Side-chain requirements of a minibinder against a Eurotiales HD domain-containing protein

Target sequence: MSDPISEYGFTAVHASAKQLLLSSNNNNNNNSSGLGPSPLSPVSIPVPDTALSKRIQSYAKKHLPEATYNHSMRVYYYGQAIRRYRFAEWSFADETYFLSCLLHDIGTTEENLHATRLSFEFYGGYLALDVLQNGDANAIAPREQAESVAEAIIRHQDLCEVGKITAVGQLVQLATIFGADIRDMYLPA

Starting minibinder, 89 residues: SFRRRFKSREQAIEFVKKALAIFGMDTDGVDFSSMTDEEFRDYLESQGAELLDEILKLIFGDDAESVKEEFLADLQAFIDNVVNGYSAQ

Predicted starting complex, target first:
Amino acid sequence: MSDPISEYGFTAVHASAKQLLLSSNNNNNNNSSGLGPSPLSPVSIPVPDTALSKRIQSYAKKHLPEATYNHSMRVYYYGQAIRRYRFAEWSFADETYFLSCLLHDIGTTEENLHATRLSFEFYGGYLALDVLQNGDANAIAPREQAESVAEAIIRHQDLCEVGKITAVGQLVQLATIFGADIRDMYLPA
Amino acid sequence: SFRRRFKSREQAIEFVKKALAIFGMDTDGVDFSSMTDEEFRDYLESQGAELLDEILKLIFGDDAESVKEEFLADLQAFIDNVVNGYSAQ
């Protein structure tokens, strides 16, 4: 029913949140608010129950500092709440967004910051392609899904007032700018 | 903070201006360079809270109040990470 672009989250949307939130194309579902509970409860927004999601959640728990892992999970919960209330027409799978959230900061670990000359977003996207496509056969992402996740990671702090990004990438940006900040993380002087 | 290290106050200011602008806030008339860190924090707290309230209403409608406390806590963490994220103070 949905075309491959929608299924893998490649739908092009405004990069500008102002333009997106005021656009009639993205406001057409505004009256469907209240479909779910108000609180951003993890109980109200279950994580995907797939072998791939479980593998990536385990990977993130193992490789990220606890505060960064908790932030990544909040990005998932906040983003899914935002999507349900405002962007229900974005039909990409819950799994694709979950993978994007859990992997979006993998480039920021001490090991990875020192392993590359790439910015952490580009290196994180590169790592995500590898991590998503290497594992048990029932727990790997199709190439297109892995590329959608990598695109979202690469662009997730590239704040632009013009142009287009993917719907998955926009949801990661929205969730990380106004919510789900890292509360326990410090910045060394 | 975003696990980024702001190398200067100017870099932090530019990031903040971009973040506010993508939600429609015009900062062109604001003289950030003349603010102390406390004035900068106070600006972000007051303007960020007002903007957040508007955005939450646009997204969550009548349910905005039920999510507001969690988003405000994350906004405070964001402000702390921005202001404390540069050492040139």
């Amino acid at each position: 029913m949905s075309d491959p672009i929608s299924e893998y989250g490649f739908t092009a949307v405004h990069a500008s949140a102002k333009q997106l939130l005021l656009s009639s194309n993205n406001n057409n579902n505004n009256n469907s608010s209240g479909l779910g509970p108000s609180p951003l409860s993890p109980v109200s927004i279950p994580v995907p129950d797939t072998a791939l999601s479980k593998r990536i959640q385990s990977y993130a728990k193992k490789h990220l500092p606890e505060a960064t892992y908790n932030h990544s999970m909040r990005v998932y919960y906040y983003g899914q709440a935002i999507r349900r209330y405002r962007f229900a027409e974005w039909s990409f799978a819950d799994e694709t967004y979950f993978l994007s959230c859990l992997l979006h900061d993998i480039g920021t670990t001490e090991e990875n910051l020192h392993a590359t000359r790439l910015s952490f977003e580009f290196y994180g996207g590169y790592l995500a392609l590898d991590v998503l496509q290497n594992g048990d056969a029932n727990a790997i992402a199709p190439r297109e899904q892995a590329e959608s996740v990598a695109e979202a990671i690469i662009r997730h702090q590239d704040l632009c007032e013009v142009g287009k990004i993917t719907a998955v990438g926009q949801l990661v940006q929205l969730a990380t700018i106004f919510g789900a900040d890292i509360r326990d993380m410090y910045l060394p002087a | 903070s975003f696990r980024r290290r702001f190398k200067s106050r100017e870099q932090a200011i530019e990031f903040v201006k971009k973040a506010l602008a993508i939600f429609g806030m015009d900062t062109d008339g604001v003289d950030f360079s003349s603010m102390t860190d406390e004035e900068f924090r106070d600006y972000l707290e007051s303007q960020g809270a007002e903007l957040l309230d508007e955005i939450l209403k646009l997204i969550f409608g009548d349910d905005a109040e039920s999510v507001k406390e969690e988003f405000l806590a994350d906004l405070q963490a964001f402000i702390d990470n921005v202001v404390n994220g540069y050492s040139a103070q």

The site on the target combines hydrophobic residues, including A17, L21, L40, I82, L174, I177 and F178, with the tyrosines Y78 and Y85 and charged residues such as R74 and D181. The binder meets it with three helices. All structures and effects described here are computed predictions, and none has been checked by experiment.

(1) With E70P/A77V, the binder is predicted to hold the target less firmly. In helix 3, P70 keeps the glutamate's contact with target L40, and V77 reaches target I182, but binder I55 loses target L21. Proline lacks the amide hydrogen needed within a helix and may be the costlier change. The starting design remains the current lead.

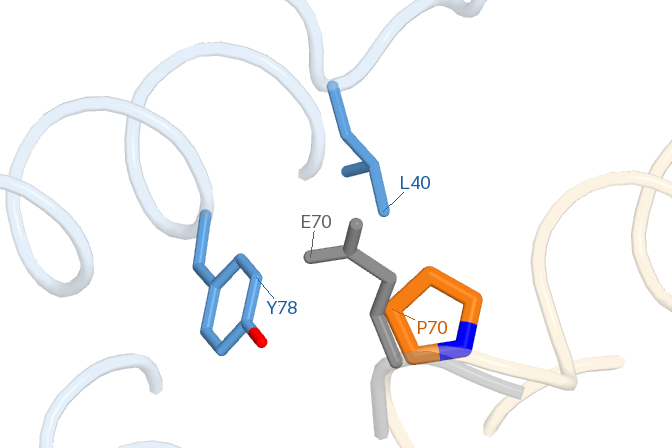
E70P near target L40 and Y78, with the old side chain in gray, the new one in orange and target residues in blue. Throughout, dashed lines are the polar contacts of just the one model drawn; the text counts only contacts that most of the models share.

(2) Mutant S66T/A73G shows a computed loss in affinity. Binder S66 grazes target S38 and P39, whereas T66 has no stable partner, and G73 only brushes target R183. The binder adopts a different pose, perhaps because both new residues suit helix 3 poorly.

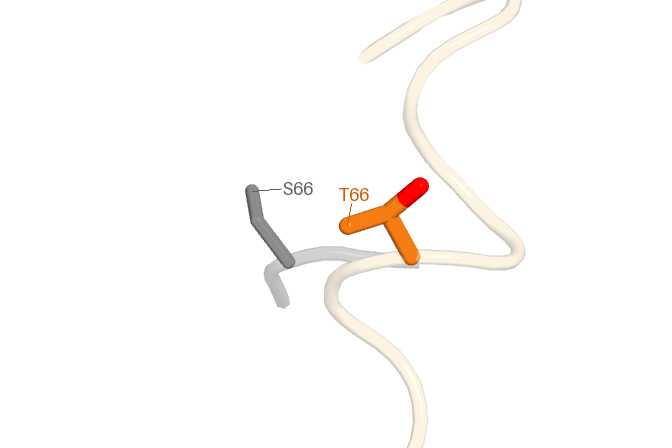
S66T, with the old binder laid onto the new pose and no target residue near enough to draw.

(3) The binder with F60M/N81D is predicted to fall far behind the current lead. No reliable complex emerges. Binder F60, in helix 2, normally rests against target A81, I82 and Y85, which flexible methionine may fill less well. N81D also puts an acid near target D181, so either mutation could be responsible.

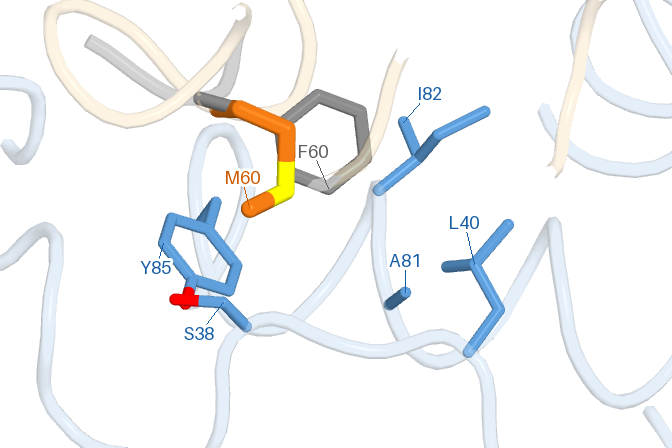
F60M laid onto the earlier pose, with target A81, I82 and Y85.

(4) With F2M/F23M, the modelled hold on the target weakens. In helix 1, M23 keeps target A17, I177 and F178 but gives up L174. Binder M2 finds target Y186 and binder R5 pairs with target D105, while the salt bridge from binder D74 to target R74 disappears. The additions apparently do not repay the losses.

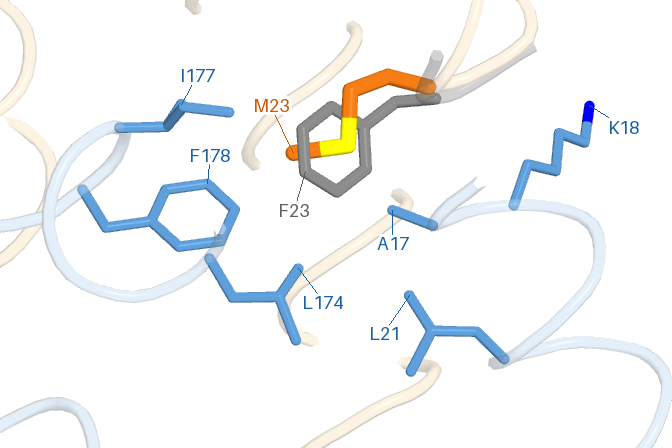
F23M among target A17, L174, I177 and F178.

(5) Mutant S1N/R4Q loses predicted affinity. Both positions lie in the binder's N-terminal loop and make at most glancing contacts, before or after. The pose shifts: binder E70 gains a salt bridge to target R74, but binder I55 and D74 lose target L21 and A180, respectively. The mutated residues' own contacts do not explain this.

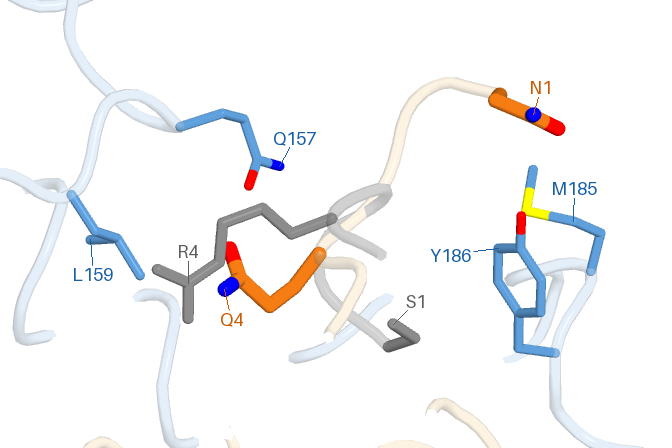
R4Q and S1N near target Q157, L159, M185 and Y186, with the old binder laid onto the new pose.

(6) The binder with F60Y/F78V is expected to underperform the current lead by a wide margin. It cannot be placed on the target with confidence. Y60 would bring a hydroxyl into a largely nonpolar contact, and the short, branched V78 may no longer reach target D181 from helix 3.

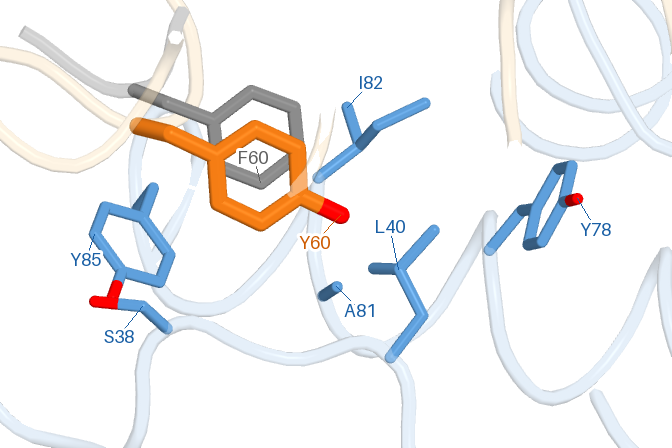
F60Y laid onto the earlier pose, with target Y78, A81, I82 and Y85.

(7) With L52I/F71A, the binder is predicted to hold the target far less firmly. Its placement is again uncertain. Binder L52 and F71 both contact target F178, and F71 also covers target L40 and Y78. Alanine probably leaves a gap there, although the altered branching at position 52 may contribute.

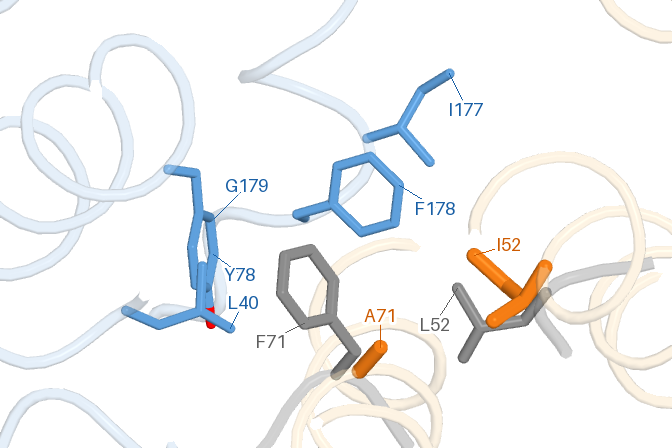
F71A and L52I with target L40, Y78 and F178.

(8) Mutant I22V/A73F gives a drop in computed affinity. Binder I22 lies against target L159 and makes backbone hydrogen bonds with target A17 and K18. V22 instead meets target R86, F87 and L174 in a different pose, while F73, replacing an alanine with no stable partner, merely skims target R74. The original arrangement of helix 1 seems preferable.

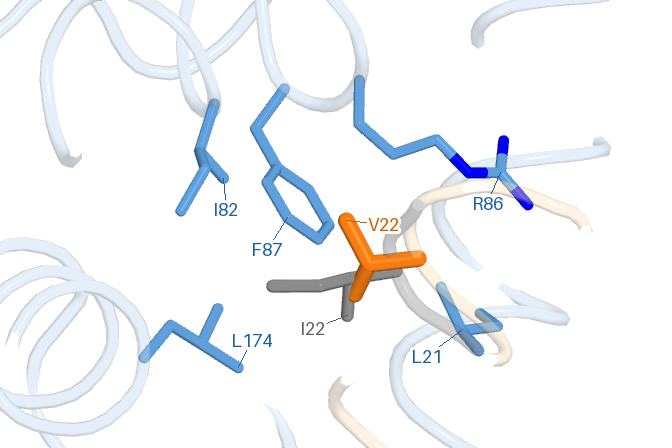
I22V near target R86, F87 and L174, with the old binder laid onto the new pose.

(9) The binder with F2L/F60L is predicted to trail the current lead by a long way. No dependable pose is found. Binder F2 has no lasting target contact to lose, which points toward position 60. Three replacements there now accompany the same result, suggesting that the flat, nonpolar ring matters, though none is tested alone.

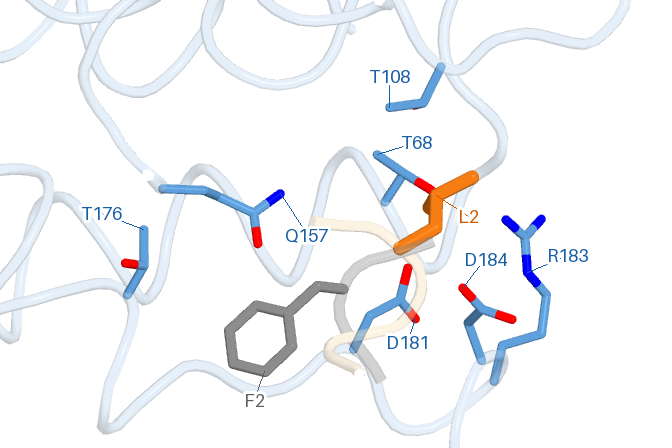
F2L with target T108, Q157, D181 and R183.

(10) With R4K/K18R, the binder's modelled grip is much weaker. Binder K4 trades a faint contact with target L187 for several equally faint ones, and binder R18 loses the lysine's slight touch on target L159. The pose changes although both charges are conserved, and these marginal contacts offer no clear reason.

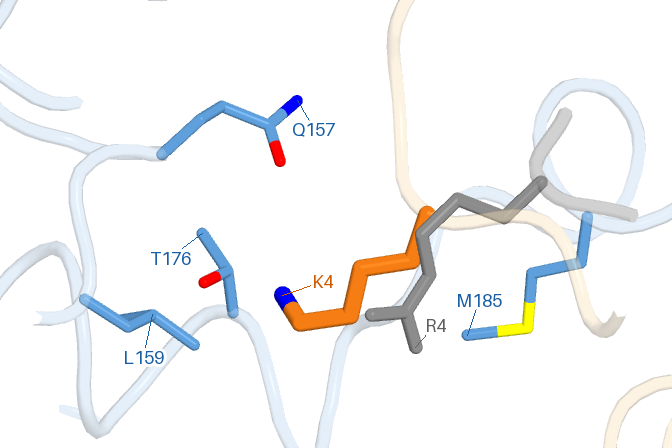
R4K near target Q157, L159, T176 and M185, with the old binder laid onto the new pose.

(11) Mutant A19R/I55F shows a computed gain in affinity. In helix 2, I55 contacts only target L21, whereas F55 also reaches target L174, I177 and F178. R19 lightly touches target L159, as the alanine did, along with a few neighbors. The pose shifts, costing binder I22, F23 and F71 some contacts, while binder F78 gains target G179. Fuller occupation of the hydrophobic patch by F55 is the likeliest explanation, though it is not isolated. This mutant becomes the current lead.

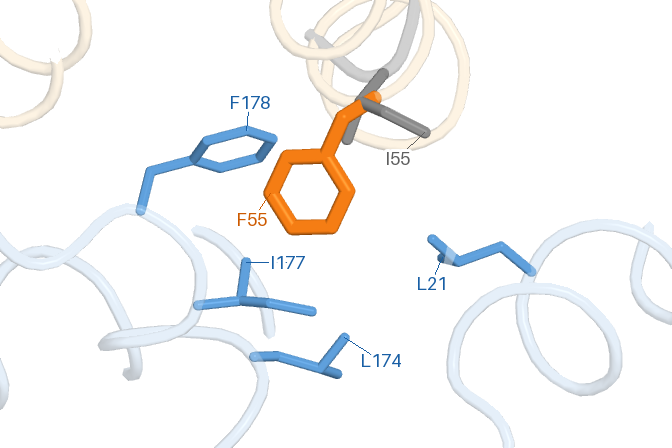
I55F with target L21, L174, I177 and F178.

(12) The binder with F71M/L75Y is predicted to do far worse than the current lead. M71 preserves the contacts with target L40 and Y78. Binder L75 lies just within reach of target F178, but Y75 meets target R74 and R183. As the pose shifts, binder D74 loses its salt bridge to that R74, and binder F60 loses target I82. The bulky tyrosine plausibly displaces helix 3.

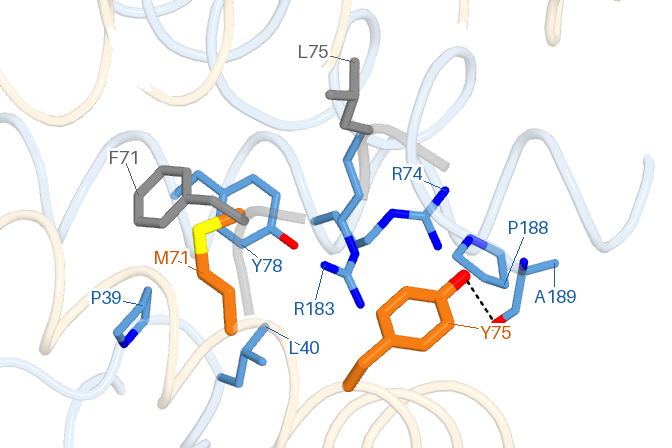
F71M and L75Y near target L40, R74, Y78 and R183, with the old binder laid onto the new pose.

(13) With F55K/D63M, the binder is expected to hold the target much less firmly. K55 hydrogen-bonds to the backbone of target L174 and T176 but abandons L21, I177 and F178. M63 stays against target Y85 without the aspartate's hydrogen bond. In the shifted pose, binder F23 and L52 also leave target F178. A charge in this hydrophobic patch is probably costly, and the missing bond may add to the penalty.

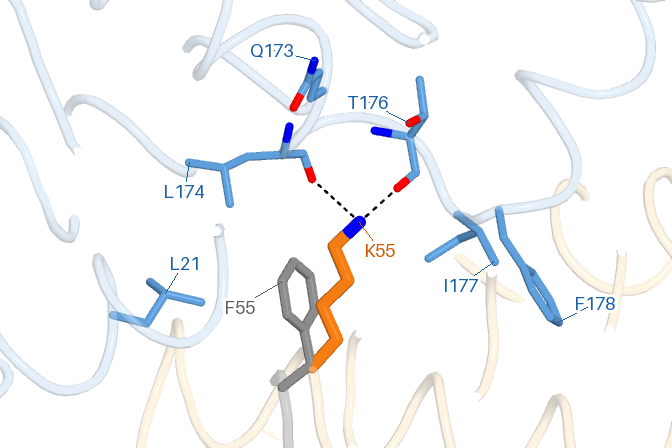
F55K with target L21, L174, T176, I177 and F178.

(14) Mutant F6R/I59M has lower predicted affinity. M59, in helix 2, retains the isoleucine's partners, target L21 and I82, while position 6 in the binder's loop exchanges target M185 for Y186. The pose shifts and binder F2 gains contacts, so the contacts alone do not account for the decline.

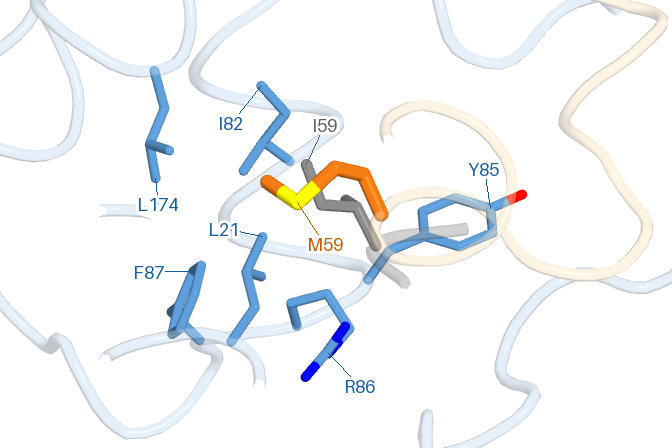
I59M with target L21, I82 and Y85.

(15) The binder with F71M/F78M is predicted to outbind the current lead. M71 again keeps target L40 and Y78. Binder position 78 moves from target G179 and I182 to F178 and G179, while binder K18 settles against target L159 and binder F60 gains target P39. Flexible methionines may let helix 3 fit more closely. Since F71M also occurs in mutant 12, the contrast probably reflects its partner mutation. Both changes are carried forward as the current lead.

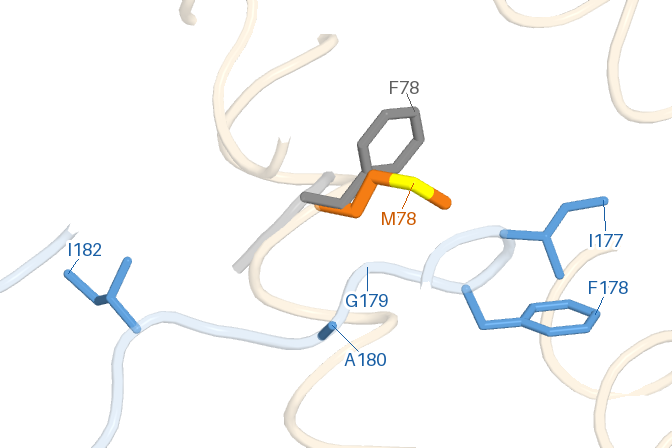
F78M with target F178, G179 and I182.

(16) With I22A/S66K, the modelled hold is weaker. Binder I22 now spans target A17, L159, C160, E161 and I177, whereas A22 makes only a backbone hydrogen bond with target K18. K66 strengthens a slight contact with target P39, but binder E70 loses its salt bridge to target R183, and binder D74 loses target A180. As with I22V, a smaller side chain seems to serve this position less well.

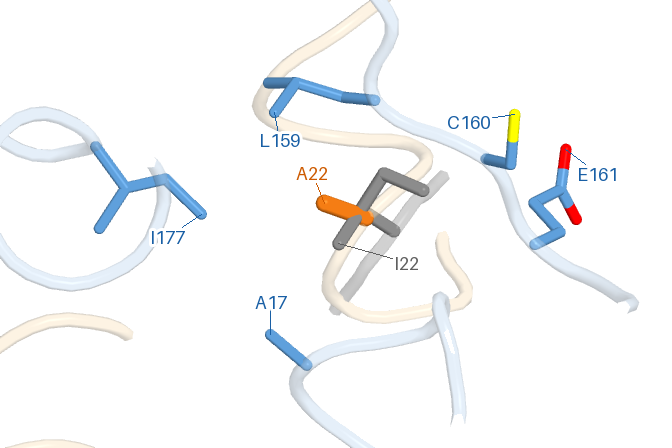
I22A with target A17, L159, C160, E161 and I177.

The best design overall is mutant 15, which carries A19R/I55F/F71M/F78M. Its interface is modelled with confidence, and it is predicted to bind far better than the starting design.

Final sequence: SFRRRFKSREQAIEFVKKRLAIFGMDTDGVDFSSMTDEEFRDYLESQGAELLDEFLKLIFGDDAESVKEEMLADLQAMIDNVVNGYSAQ

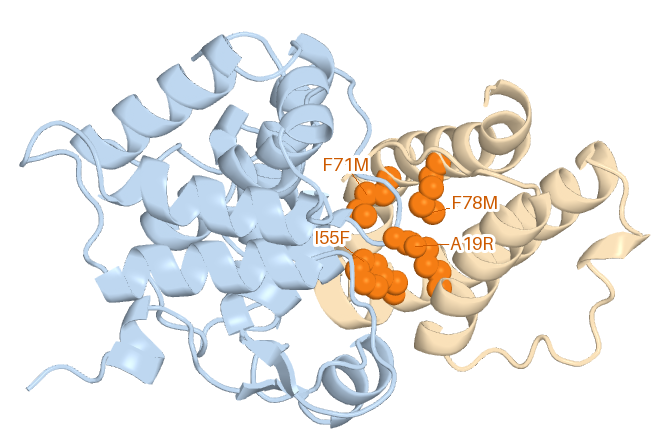
The final complex, with the target in pale blue, the binder in pale orange and side chains that differ from the start as orange spheres.

The predictions favor generous nonpolar coverage of target L21, L174, I177 and F178, centered on a phenylalanine at binder position 55 and supported by binder F23 and L52. They also favor isoleucine at 22 against the target's L159 loop, isoleucine at 59, and phenylalanine at 60 against target A81, I82 and Y85. Along helix 3, the preferred design places methionines at 71 and 78, covering target L40 and Y78 and the F178–G179 loop, respectively. Binder D63 hydrogen-bonds to target Y85, and the acidic binder residues E70 and D74 pair with target R74 and R183.

Because mutations come in pairs, individual preferences remain inferences. With that reservation, the predictions disfavor a charge at binder position 55, replacement of F60, smaller side chains at 22, alanine at 71, tyrosine at 75, and proline or glycine within helix 3.